Student: I'm studying a nanobody modelled against a DUF2283 domain-containing protein from an archaeon. What do I have to start with?
Target sequence: MEATVENVDKLDVAYDKQRDVLYISFGEPREADESKLTENDIVVRYRHGKVVGLTIISFSKRLPPEH
Starting nanobody: QVQLAETGGGLVQPGGARTLSCAASESKFPVYMMGWYRQAPGKPRELVAEITRAGRIDYGDSLKGRFTISRDNAANTVNLQMNNLAPEDTALYYCNARAIRGDDMLDYWGQGTQVTVSS

Backbone model:
Amino acid sequence: MEATVENVDKLDVAYDKQRDVLYISFGEPREADESKLTENDIVVRYRHGKVVGLTIISFSKRLPPEH
Amino acid sequence: QVQLAETGGGLVQPGGARTLSCAASESKFPVYMMGWYRQAPGKPRELVAEITRAGRIDYGDSLKGRFTISRDNAANTVNLQMNNLAPEDTALYYCNARAIRGDDMLDYWGQGTQVTVSS
């Protein structure tokens, strides 16, 4: 991830349990004008060249198992 | 907006094998998941297998390890190898692709390809 990120101290997080997707917005949710899917199943959302959010696919499968 | 073309269906004898293939047209939005669902008459549609761009795979519970999914990201295709087929595998098999548009998820479905297992 090589883009400028702002508002890292103001995260808006939403989890879609049915699809196992975690949405992270940096600051207030804003509409993206560009999106890229990484090789690690993370979607990076951009607006005017700046990262405004991440979409994490298969979120629960990235967590360590519970005891 | 995404067209899905399934091939590989047909009639097969019990114990036989088949490979289903699905090609997706180019998409404006990232397609993060591709996979296969099936529906037999009188039964709900069920997951057969799905695979992410990174290769994370889920299989449906009823397959007993007989099916293998693979994905070619460069060709935008997904394949389902089905082995040791039985009459209970008879169904209409649908290719599925899921894309993300901003905060929305978009599901695309093929028209389905029939697999029939009979003696």

Tutor: A small target with many charged residues, and a binder that should reach it through three loops, CDR1, CDR2 and CDR3. Residues are numbered straight along each chain, not by an antibody scheme. Nothing here was measured in a laboratory: the structures and the binding effects alike are computed predictions. For the starting design, the modelling settles on no dependable placement against the target, so we can't say which residues touch what. It is the first baseline, and each variant is compared with the best design so far.

Student: The first variant has two mutations: isoleucine in place of Val31 in CDR1, and proline in place of Gly102 in CDR3. The old contacts are unknown, then. Could you tell me whether the pair improves the affinity of this binder for the target?

Tutor: Yes, affinity is predicted to improve, and this variant becomes the baseline. Pro102 now lies against the target's Ala32, Asp33 and Glu34, while Ile31 only grazes its Leu37. Glycine has no side chain to offer, so proline probably helps by adding surface, though the two mutations weren't separated.

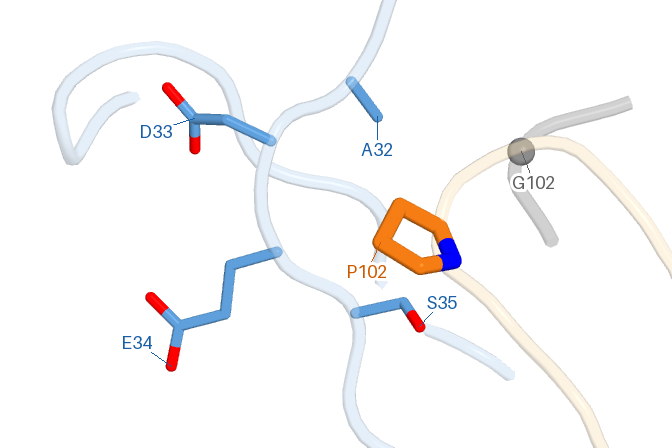
Proline in place of Gly102, with the old side chain gray, the new one orange and the target's Ala32, Asp33, Glu34 and Ser35 blue. In every panel, a dashed line is a polar contact in that particular model; the text follows the consensus of the predictions, so the two can differ.

Student: Next, isoleucine in place of Arg53 in CDR2 and threonine in place of Arg101 in CDR3. Arg53 rests on the target's Leu37, and its backbone hydrogen-bonds to Asp41. Arg101 just brushes Ser35. Is the effect on affinity positive, negative or null?

Tutor: Negative, by prediction, so the baseline stays. The variant has no reliable modelled interface, which leaves no new contacts to read. The old ones don't settle which mutation does the harm, or why.

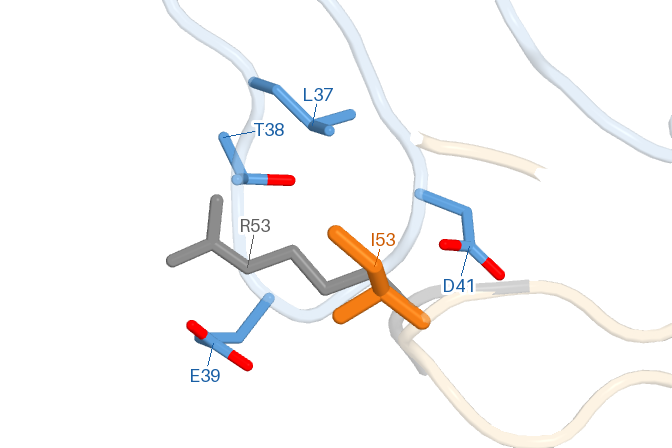
Isoleucine in place of Arg53, shown with the target's Leu37, Thr38, Glu39 and Asp41.

Student: Now two CDR2 mutations: leucine in place of Thr52 and tyrosine in place of Ile57. Thr52 sits against the target's Asp41 and hydrogen-bonds to it; Ile57 has no lasting contact. Does this damage the interface?

Tutor: Yes, binding is expected to suffer, and the baseline is unchanged. Again no trustworthy placement emerges. Leucine's side chain can't hydrogen-bond to Asp41 as threonine's does, which may be part of the cost. The share due to Tyr57 is unknown.

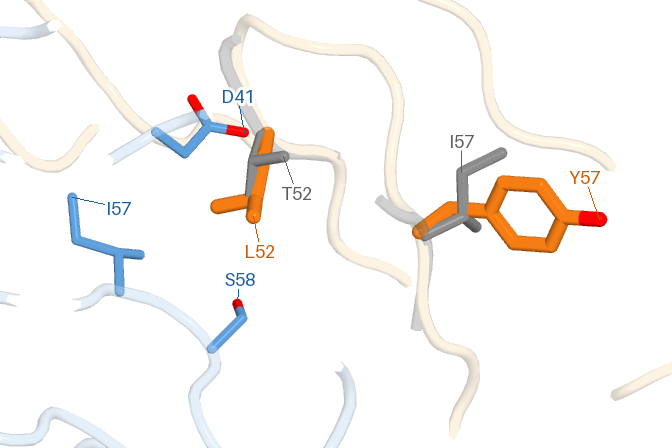
Leucine in place of Thr52 and tyrosine in place of Ile57, shown with the target's Asp41, Ile57 and Ser58.

Student: What about serine in place of Thr52, together with isoleucine in place of Asp103 in CDR3? Asp103 touches the target's Glu31 and Ala32. Its side chain hydrogen-bonds to Ala32's backbone, but its negative charge is close to that of Glu31. Does the pair improve affinity?

Tutor: No, affinity is predicted to drop, and the baseline stands. The model finds no dependable pose. Isoleucine would relieve the charge clash, but it can't make the hydrogen bond to Ala32, and that loss may matter more. Serine keeps a hydroxyl, so its part is harder to judge.

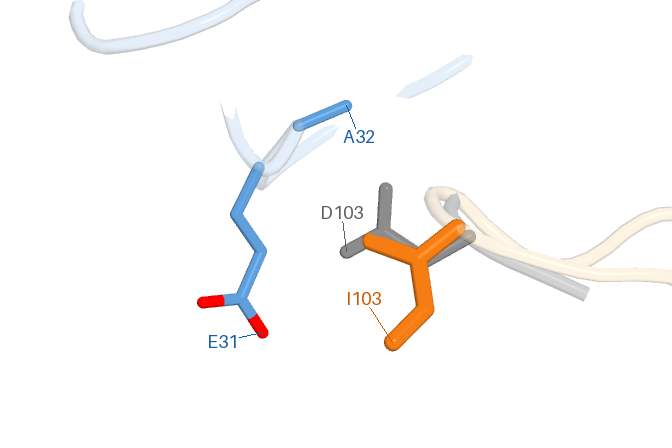
Isoleucine in place of Asp103, shown with the target's Glu31 and Ala32.

Student: The next variant puts asparagine in place of both Pro30 in CDR1 and Arg101 in CDR3. Pro30 lies on the target's Leu37, and Arg101 still only brushes Ser35. Positive, negative or null?

Tutor: Positive, according to the prediction, and we have a new baseline. Asn30's side chain hydrogen-bonds to Ser35 and to the backbone of Ser35 and Leu37, while resting on Lys36 and Leu37. Proline's side chain can't form such bonds, a likely reason for the gain. Asn101 holds no steady contact. Elsewhere, Asp103 moves away from Glu31 and forms a salt bridge with the target's Arg45.

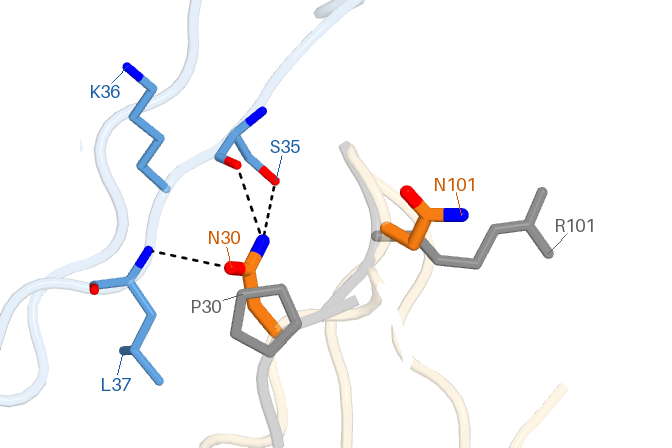
Asparagine in place of Pro30 and of Arg101, shown with the target's Ser35, Lys36 and Leu37.

Student: On that baseline, serine replaces Tyr32 in CDR1 and Asp58 in CDR2. Tyr32 covers the target's Leu37 and Ile57; Asp58 forms a salt bridge with Lys61. Does this variant damage the interface?

Tutor: Yes, binding likely suffers in the model, and the baseline is kept. Ser32 only skims Leu37 and Ile57, and Ser58 only skims Lys61. Serine is small and uncharged, so it probably replaces neither the aromatic cover nor the salt bridge. Asn30 also loses its hydrogen bonds to Ser35.

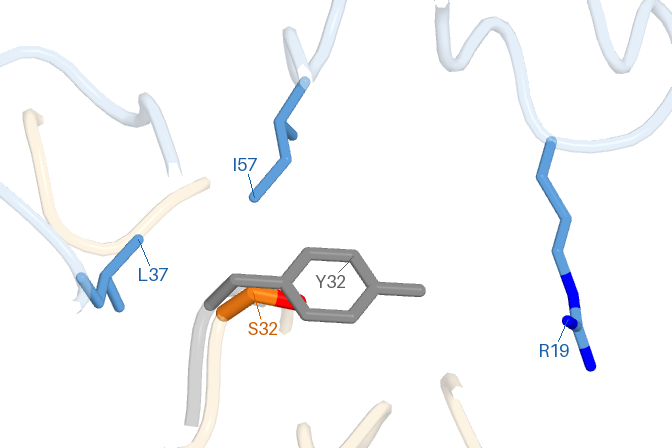
Serine in place of Tyr32, shown with the target's Arg19, Leu37 and Ile57.

Student: Now CDR3 again: valine in place of Ile100, which rests on the target's Val43, and tryptophan in place of Met105, which rests on Arg19. Does the pair improve affinity?

Tutor: Yes, a gain in affinity is predicted, and this becomes the baseline. Trp105 spreads over the target's Arg19, Val21, Tyr23, Thr55 and Ile57, and hydrogen-bonds to Tyr23. Its large aromatic side chain is the likelier source of the gain, since Val100 keeps the same contact with Val43. The binder's Asp107 does lose a salt bridge with Arg19.

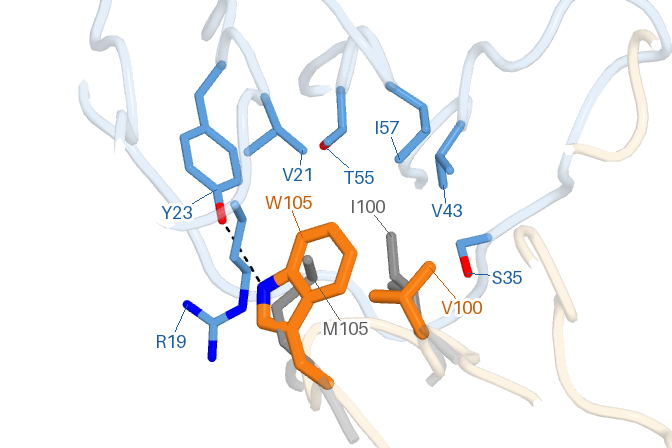
Tryptophan in place of Met105 and valine in place of Ile100, shown with the target's Arg19, Val21, Tyr23, Ser35, Val43, Thr55 and Ile57.

Student: Suppose threonine replaces Ala54 in CDR2 and tyrosine replaces Trp105. Ala54 sits on the target's Asn40 and Asp41, with a backbone hydrogen bond to Asp41. Trp105 has the broad contacts you just listed. What is the effect?

Tutor: Strongly negative, by prediction; the baseline holds. No reliable interface is modelled. Tyrosine is aromatic but smaller than tryptophan, so it may cover less of that patch. Threonine is bulkier than alanine and could crowd its spot, and the two effects can't be told apart.

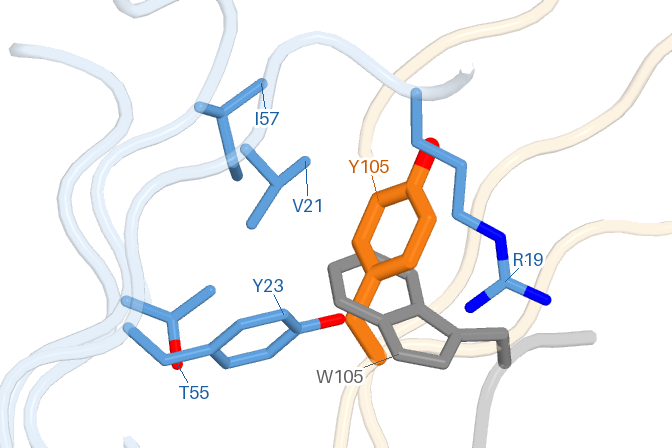
Tyrosine in place of Trp105, shown with the target's Arg19, Val21, Tyr23, Thr55 and Ile57.

Student: Next, leucine in place of both Ile31 in CDR1 and Arg56 in CDR2. Ile31 barely reaches the target's Leu37. Arg56 forms a salt bridge with Asp41 and lies along Arg62, despite the matching charges. Is the interface damaged?

Tutor: Yes, badly, as far as the prediction goes, and the baseline doesn't change. The variant has no dependable pose. Leucine has no charge to pair with Asp41, which may contribute. The slight contact at position 31 explains little.

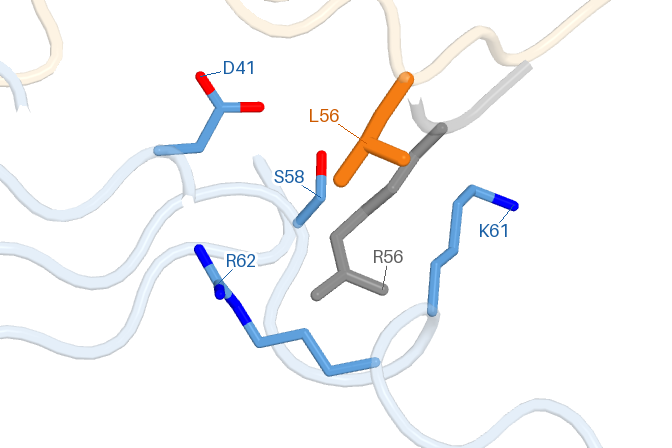
Leucine in place of Arg56, shown with the target's Asp41, Ser58, Lys61 and Arg62.

Student: How about phenylalanine in place of Tyr32 and arginine in place of Asp103? Tyr32 still covers the target's Leu37 and Ile57. Asp103 rests on Ala32, hydrogen-bonds to its backbone and pairs with Arg45. Does affinity improve?

Tutor: No, a large drop in affinity is predicted, so the baseline stays. The model gives no trustworthy placement. Arginine at 103 would set a positive charge where a negative one was pairing with Arg45, a plausible cause. The contacts don't show what removing tyrosine's hydroxyl does.

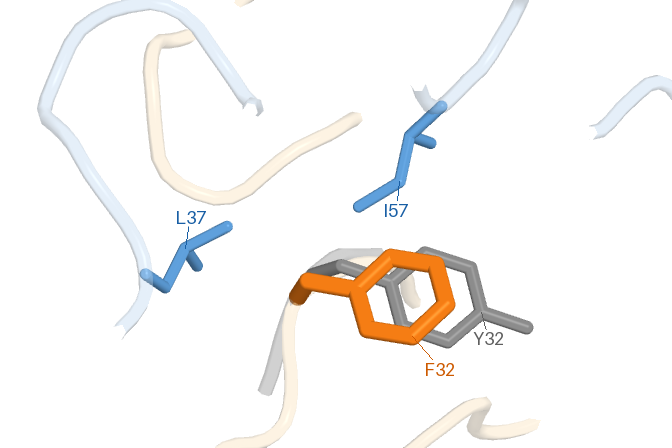
Phenylalanine in place of Tyr32, shown with the target's Leu37 and Ile57.

Student: Then tryptophan in place of Tyr32, with leucine in place of Ala54. Tyr32 has the same two partners, and Ala54 still sits on the target's Asn40 and Asp41 with its backbone bond to Asp41. Positive, negative or null?

Tutor: Negative again, and by a wide margin in the prediction; we keep the baseline. No settled interface appears. Both new side chains are larger than the old ones, so crowding is a reasonable guess, but the model can't say at which position.

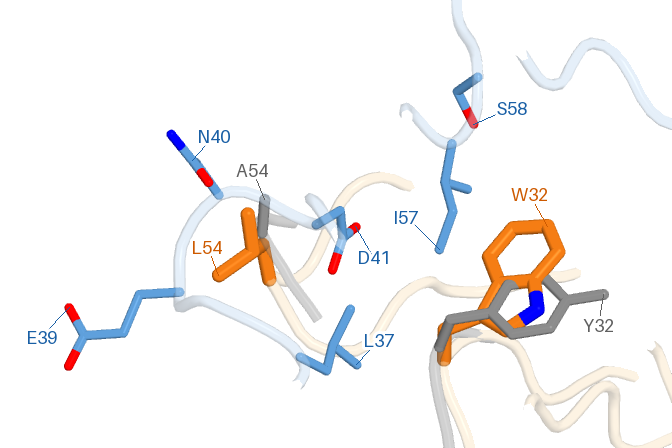
Leucine in place of Ala54 and tryptophan in place of Tyr32, shown with the target's Leu37, Glu39, Asn40, Asp41, Ile57 and Ser58.

Student: Now alanine in place of Asn30 and asparagine in place of Arg56. Asn30 touches the target's Lys36 and Leu37, and hydrogen-bonds to Ser35 and to Leu37's backbone. Arg56 has its salt bridge with Asp41 and its contact with Arg62. Does this harm the interface?

Tutor: Yes, binding is expected to suffer greatly, and the baseline remains. The pose is not dependable. Alanine can't supply the side-chain hydrogen bonds at 30, and asparagine lacks arginine's charge at 56. Either loss could contribute.

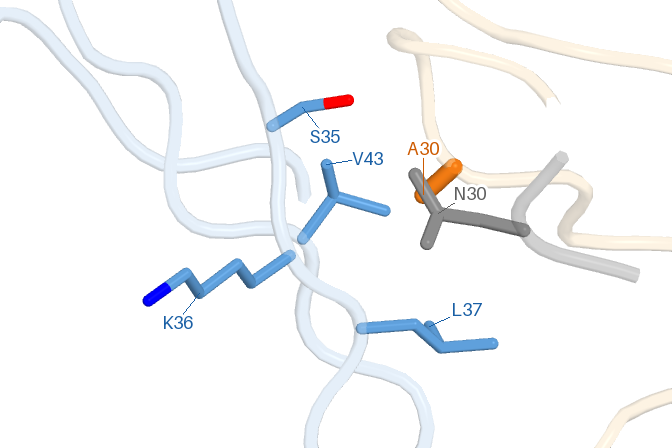
Alanine in place of Asn30, shown with the target's Ser35, Lys36, Leu37 and Val43.

Student: A gentler-looking pair: glutamine in place of Asn30 and phenylalanine in place of Trp105. The old contacts are as before: Asn30 on the target's Ser35, Lys36 and Leu37, and Trp105 across Arg19, Val21, Tyr23, Thr55 and Ile57. Does affinity improve?

Tutor: No, affinity is predicted to fall sharply, and the baseline stays. This time there are contacts to read. Gln30 still rests on Lys36 and Leu37 and bonds to the backbone of Ser35 and Leu37, but not to Ser35's side chain. Phe105 keeps most of the patch yet loses Ile57 and the hydrogen bond to Tyr23. Its smaller, wholly nonpolar ring may be the greater loss, though the pair leaves that open.

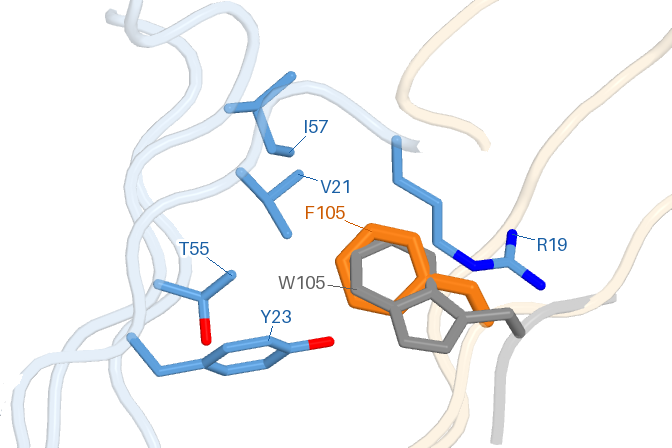
Phenylalanine in place of Trp105, shown with the target's Arg19, Val21, Tyr23, Thr55 and Ile57.

Student: And tyrosine in place of Arg56 with threonine in place of Trp105? Arg56 pairs with the target's Asp41 and lies along Arg62, and Trp105 covers its usual patch. What is the effect on affinity?

Tutor: Negative, and large, in the prediction; the baseline is unchanged. Thr105 keeps the hydrogen bond to Tyr23 but otherwise touches only Arg19. Tyr56 turns to Ser58 and gives up the salt bridge. Threonine is probably too small to cover the patch. A regained salt bridge between the binder's Asp107 and Arg19 doesn't rescue the variant.

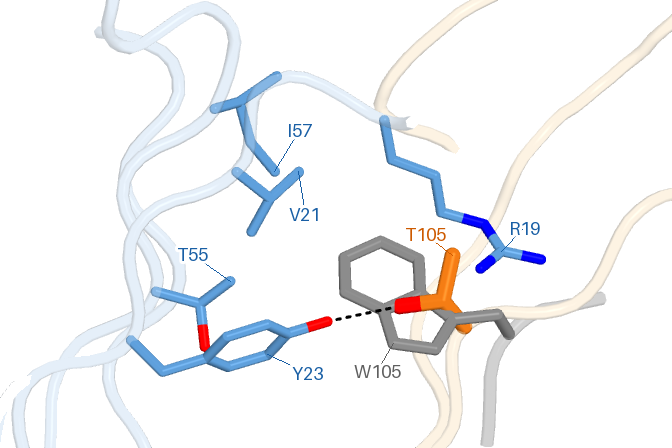
Threonine in place of Trp105, shown with the target's Arg19, Val21, Tyr23, Thr55 and Ile57.

Student: Next, isoleucine in place of Val100 and arginine in place of Asp103. Val100 rests on the target's Val43. Asp103 holds Ala32's backbone and pairs with Arg45. Is the interface damaged?

Tutor: Yes, severely, by prediction, and the baseline stands. Ile100 still rests on Val43. Arg103 finds an opposite charge in Glu31, but loses the contacts with Ala32 and Arg45. The new salt bridge evidently doesn't make up for what the variant loses, and the reversed charge near Arg45 is a likely reason.

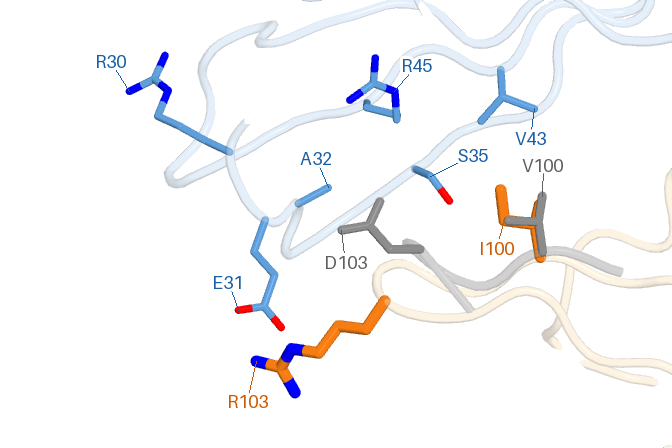
Arginine in place of Asp103 and isoleucine in place of Val100, shown with the target's Arg30, Glu31, Ala32, Ser35, Val43 and Arg45.

Student: What if leucine replaces Ala54 and methionine, the original residue, returns in place of Trp105? Ala54 sits on the target's Asn40 and Asp41; Trp105 spans the patch from Arg19 to Ile57. Does affinity improve?

Tutor: No, a steep drop is predicted, and the baseline is kept. No reliable pose comes out. Methionine lacks tryptophan's broad aromatic surface, and leucine is bulkier than alanine. Both may count, in unknown proportion.

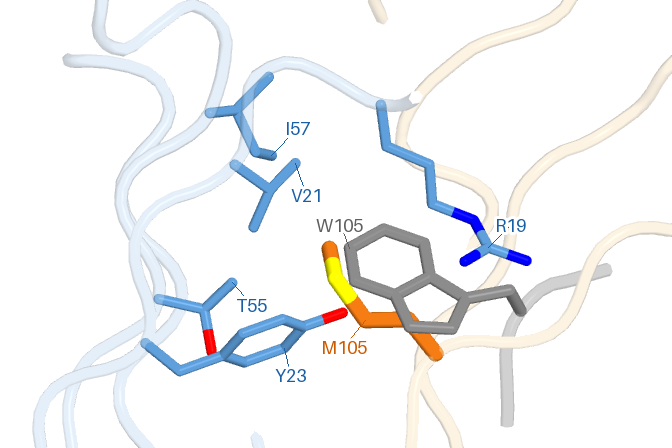
Methionine in place of Trp105, shown with the target's Arg19, Val21, Tyr23, Thr55 and Ile57.

Student: Now isoleucine in place of Lys28 in CDR1, which has no steady contact, and phenylalanine in place of Arg53 in CDR2. Arg53 lies on the target's Leu37 and Glu39, forms a salt bridge with Glu39, and bonds through its backbone to Asp41. Positive, negative or null?

Tutor: Positive, by prediction, and this is the new baseline. Phe53 rests on Leu37, Thr38 and Glu39, and its backbone bond to Asp41 survives. The aromatic ring's contact with Leu37 and its neighbors may outweigh the lost salt bridge. Ile28 still touches nothing steadily, so its share is unclear. Asp58 also loses its salt bridge with Lys61.

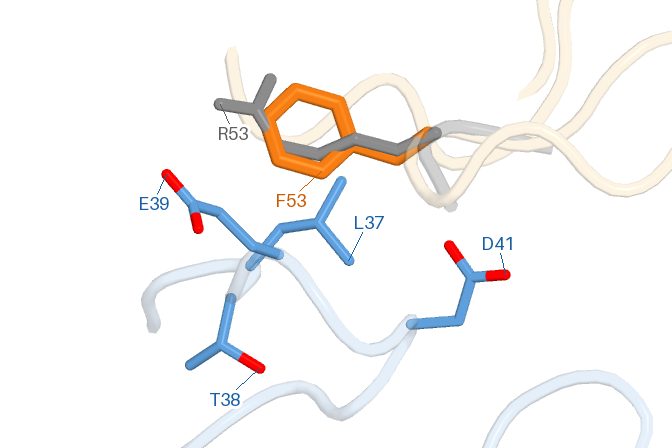
Phenylalanine in place of Arg53, shown with the target's Leu37, Thr38, Glu39 and Asp41.

Student: On that baseline, tyrosine replaces Phe53 and tryptophan replaces Arg56. Phe53 has the contacts you just gave, and Arg56 now rests on the target's Lys61. Does this variant damage the interface?

Tutor: No, binding likely holds at about the same predicted level, so the baseline stays. Tyr53 repeats every contact of Phe53, which fits its similar aromatic ring. Trp56 only grazes Asp41, and Asp103 loses its salt bridge with Arg45. Nothing in the contacts shows a net gain.

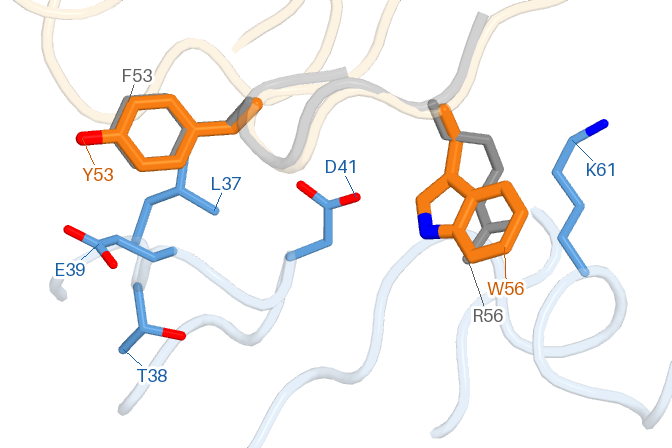
Tyrosine in place of Phe53 and tryptophan in place of Arg56, shown with the target's Leu37, Thr38, Glu39, Asp41 and Lys61.

Student: So which design is the best overall?

Tutor: The one with Ile28 and Phe53, which also carries Asn30, Ile31, Val100, Asn101, Pro102 and Trp105 from earlier. It is predicted to be far better than the starting design, and its modelled interface is well defined.
Final nanobody: QVQLAETGGGLVQPGGARTLSCAASESIFNIYMMGWYRQAPGKPRELVAEITFAGRIDYGDSLKGRFTISRDNAANTVNLQMNNLAPEDTALYYCNARAVNPDDWLDYWGQGTQVTVSS

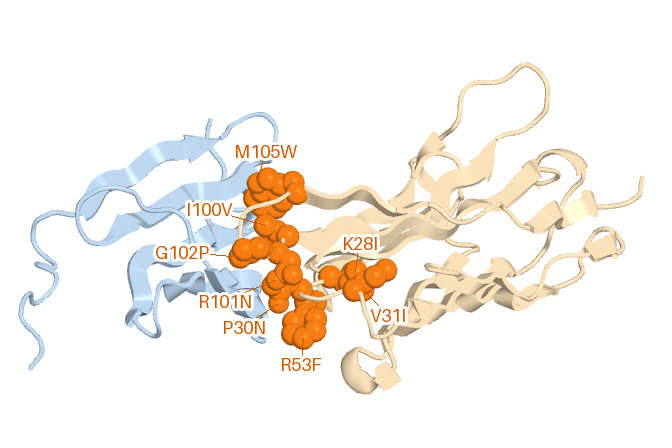
The whole final complex, with the target pale blue, the binder pale orange, and the side chains that differ from the start as orange spheres.

Student: What does this target want from a binder, then?

Tutor: The predictions favor a broad aromatic at 105, over the target's Arg19, Val21, Tyr23, Thr55 and Ile57. Tryptophan is the best residue tried there; tyrosine, phenylalanine, threonine and methionine all came in variants that fared much worse, though always with a second mutation.

Around the target's Leu37, they favor tyrosine at 32 and an aromatic at 53, where phenylalanine and tyrosine look interchangeable. At 30, a short polar side chain such as asparagine suits the hydrogen bonds to Ser35 and Leu37's backbone. Proline at 102 offers surface to Ala32, Asp33 and Glu34, and a modest nonpolar residue at 100 is enough for Val43.

Near the target's Asp41, keep threonine at 52 and small alanine at 54; every replacement tried at either came in a losing pair. At 103, keep the negative charge, which faces Arg45 and holds Ala32's backbone. Isoleucine and arginine there both came in losing variants.

Position 56 is less certain. Leucine, asparagine and tyrosine came in much weaker variants, yet tryptophan, tried after Phe53 was in place, came in one that held level. So avoid shrinking the aromatic at 105, adding bulk at 54 or reversing the charge at 103, and treat each as a lead to test singly, because the mutations always came in pairs.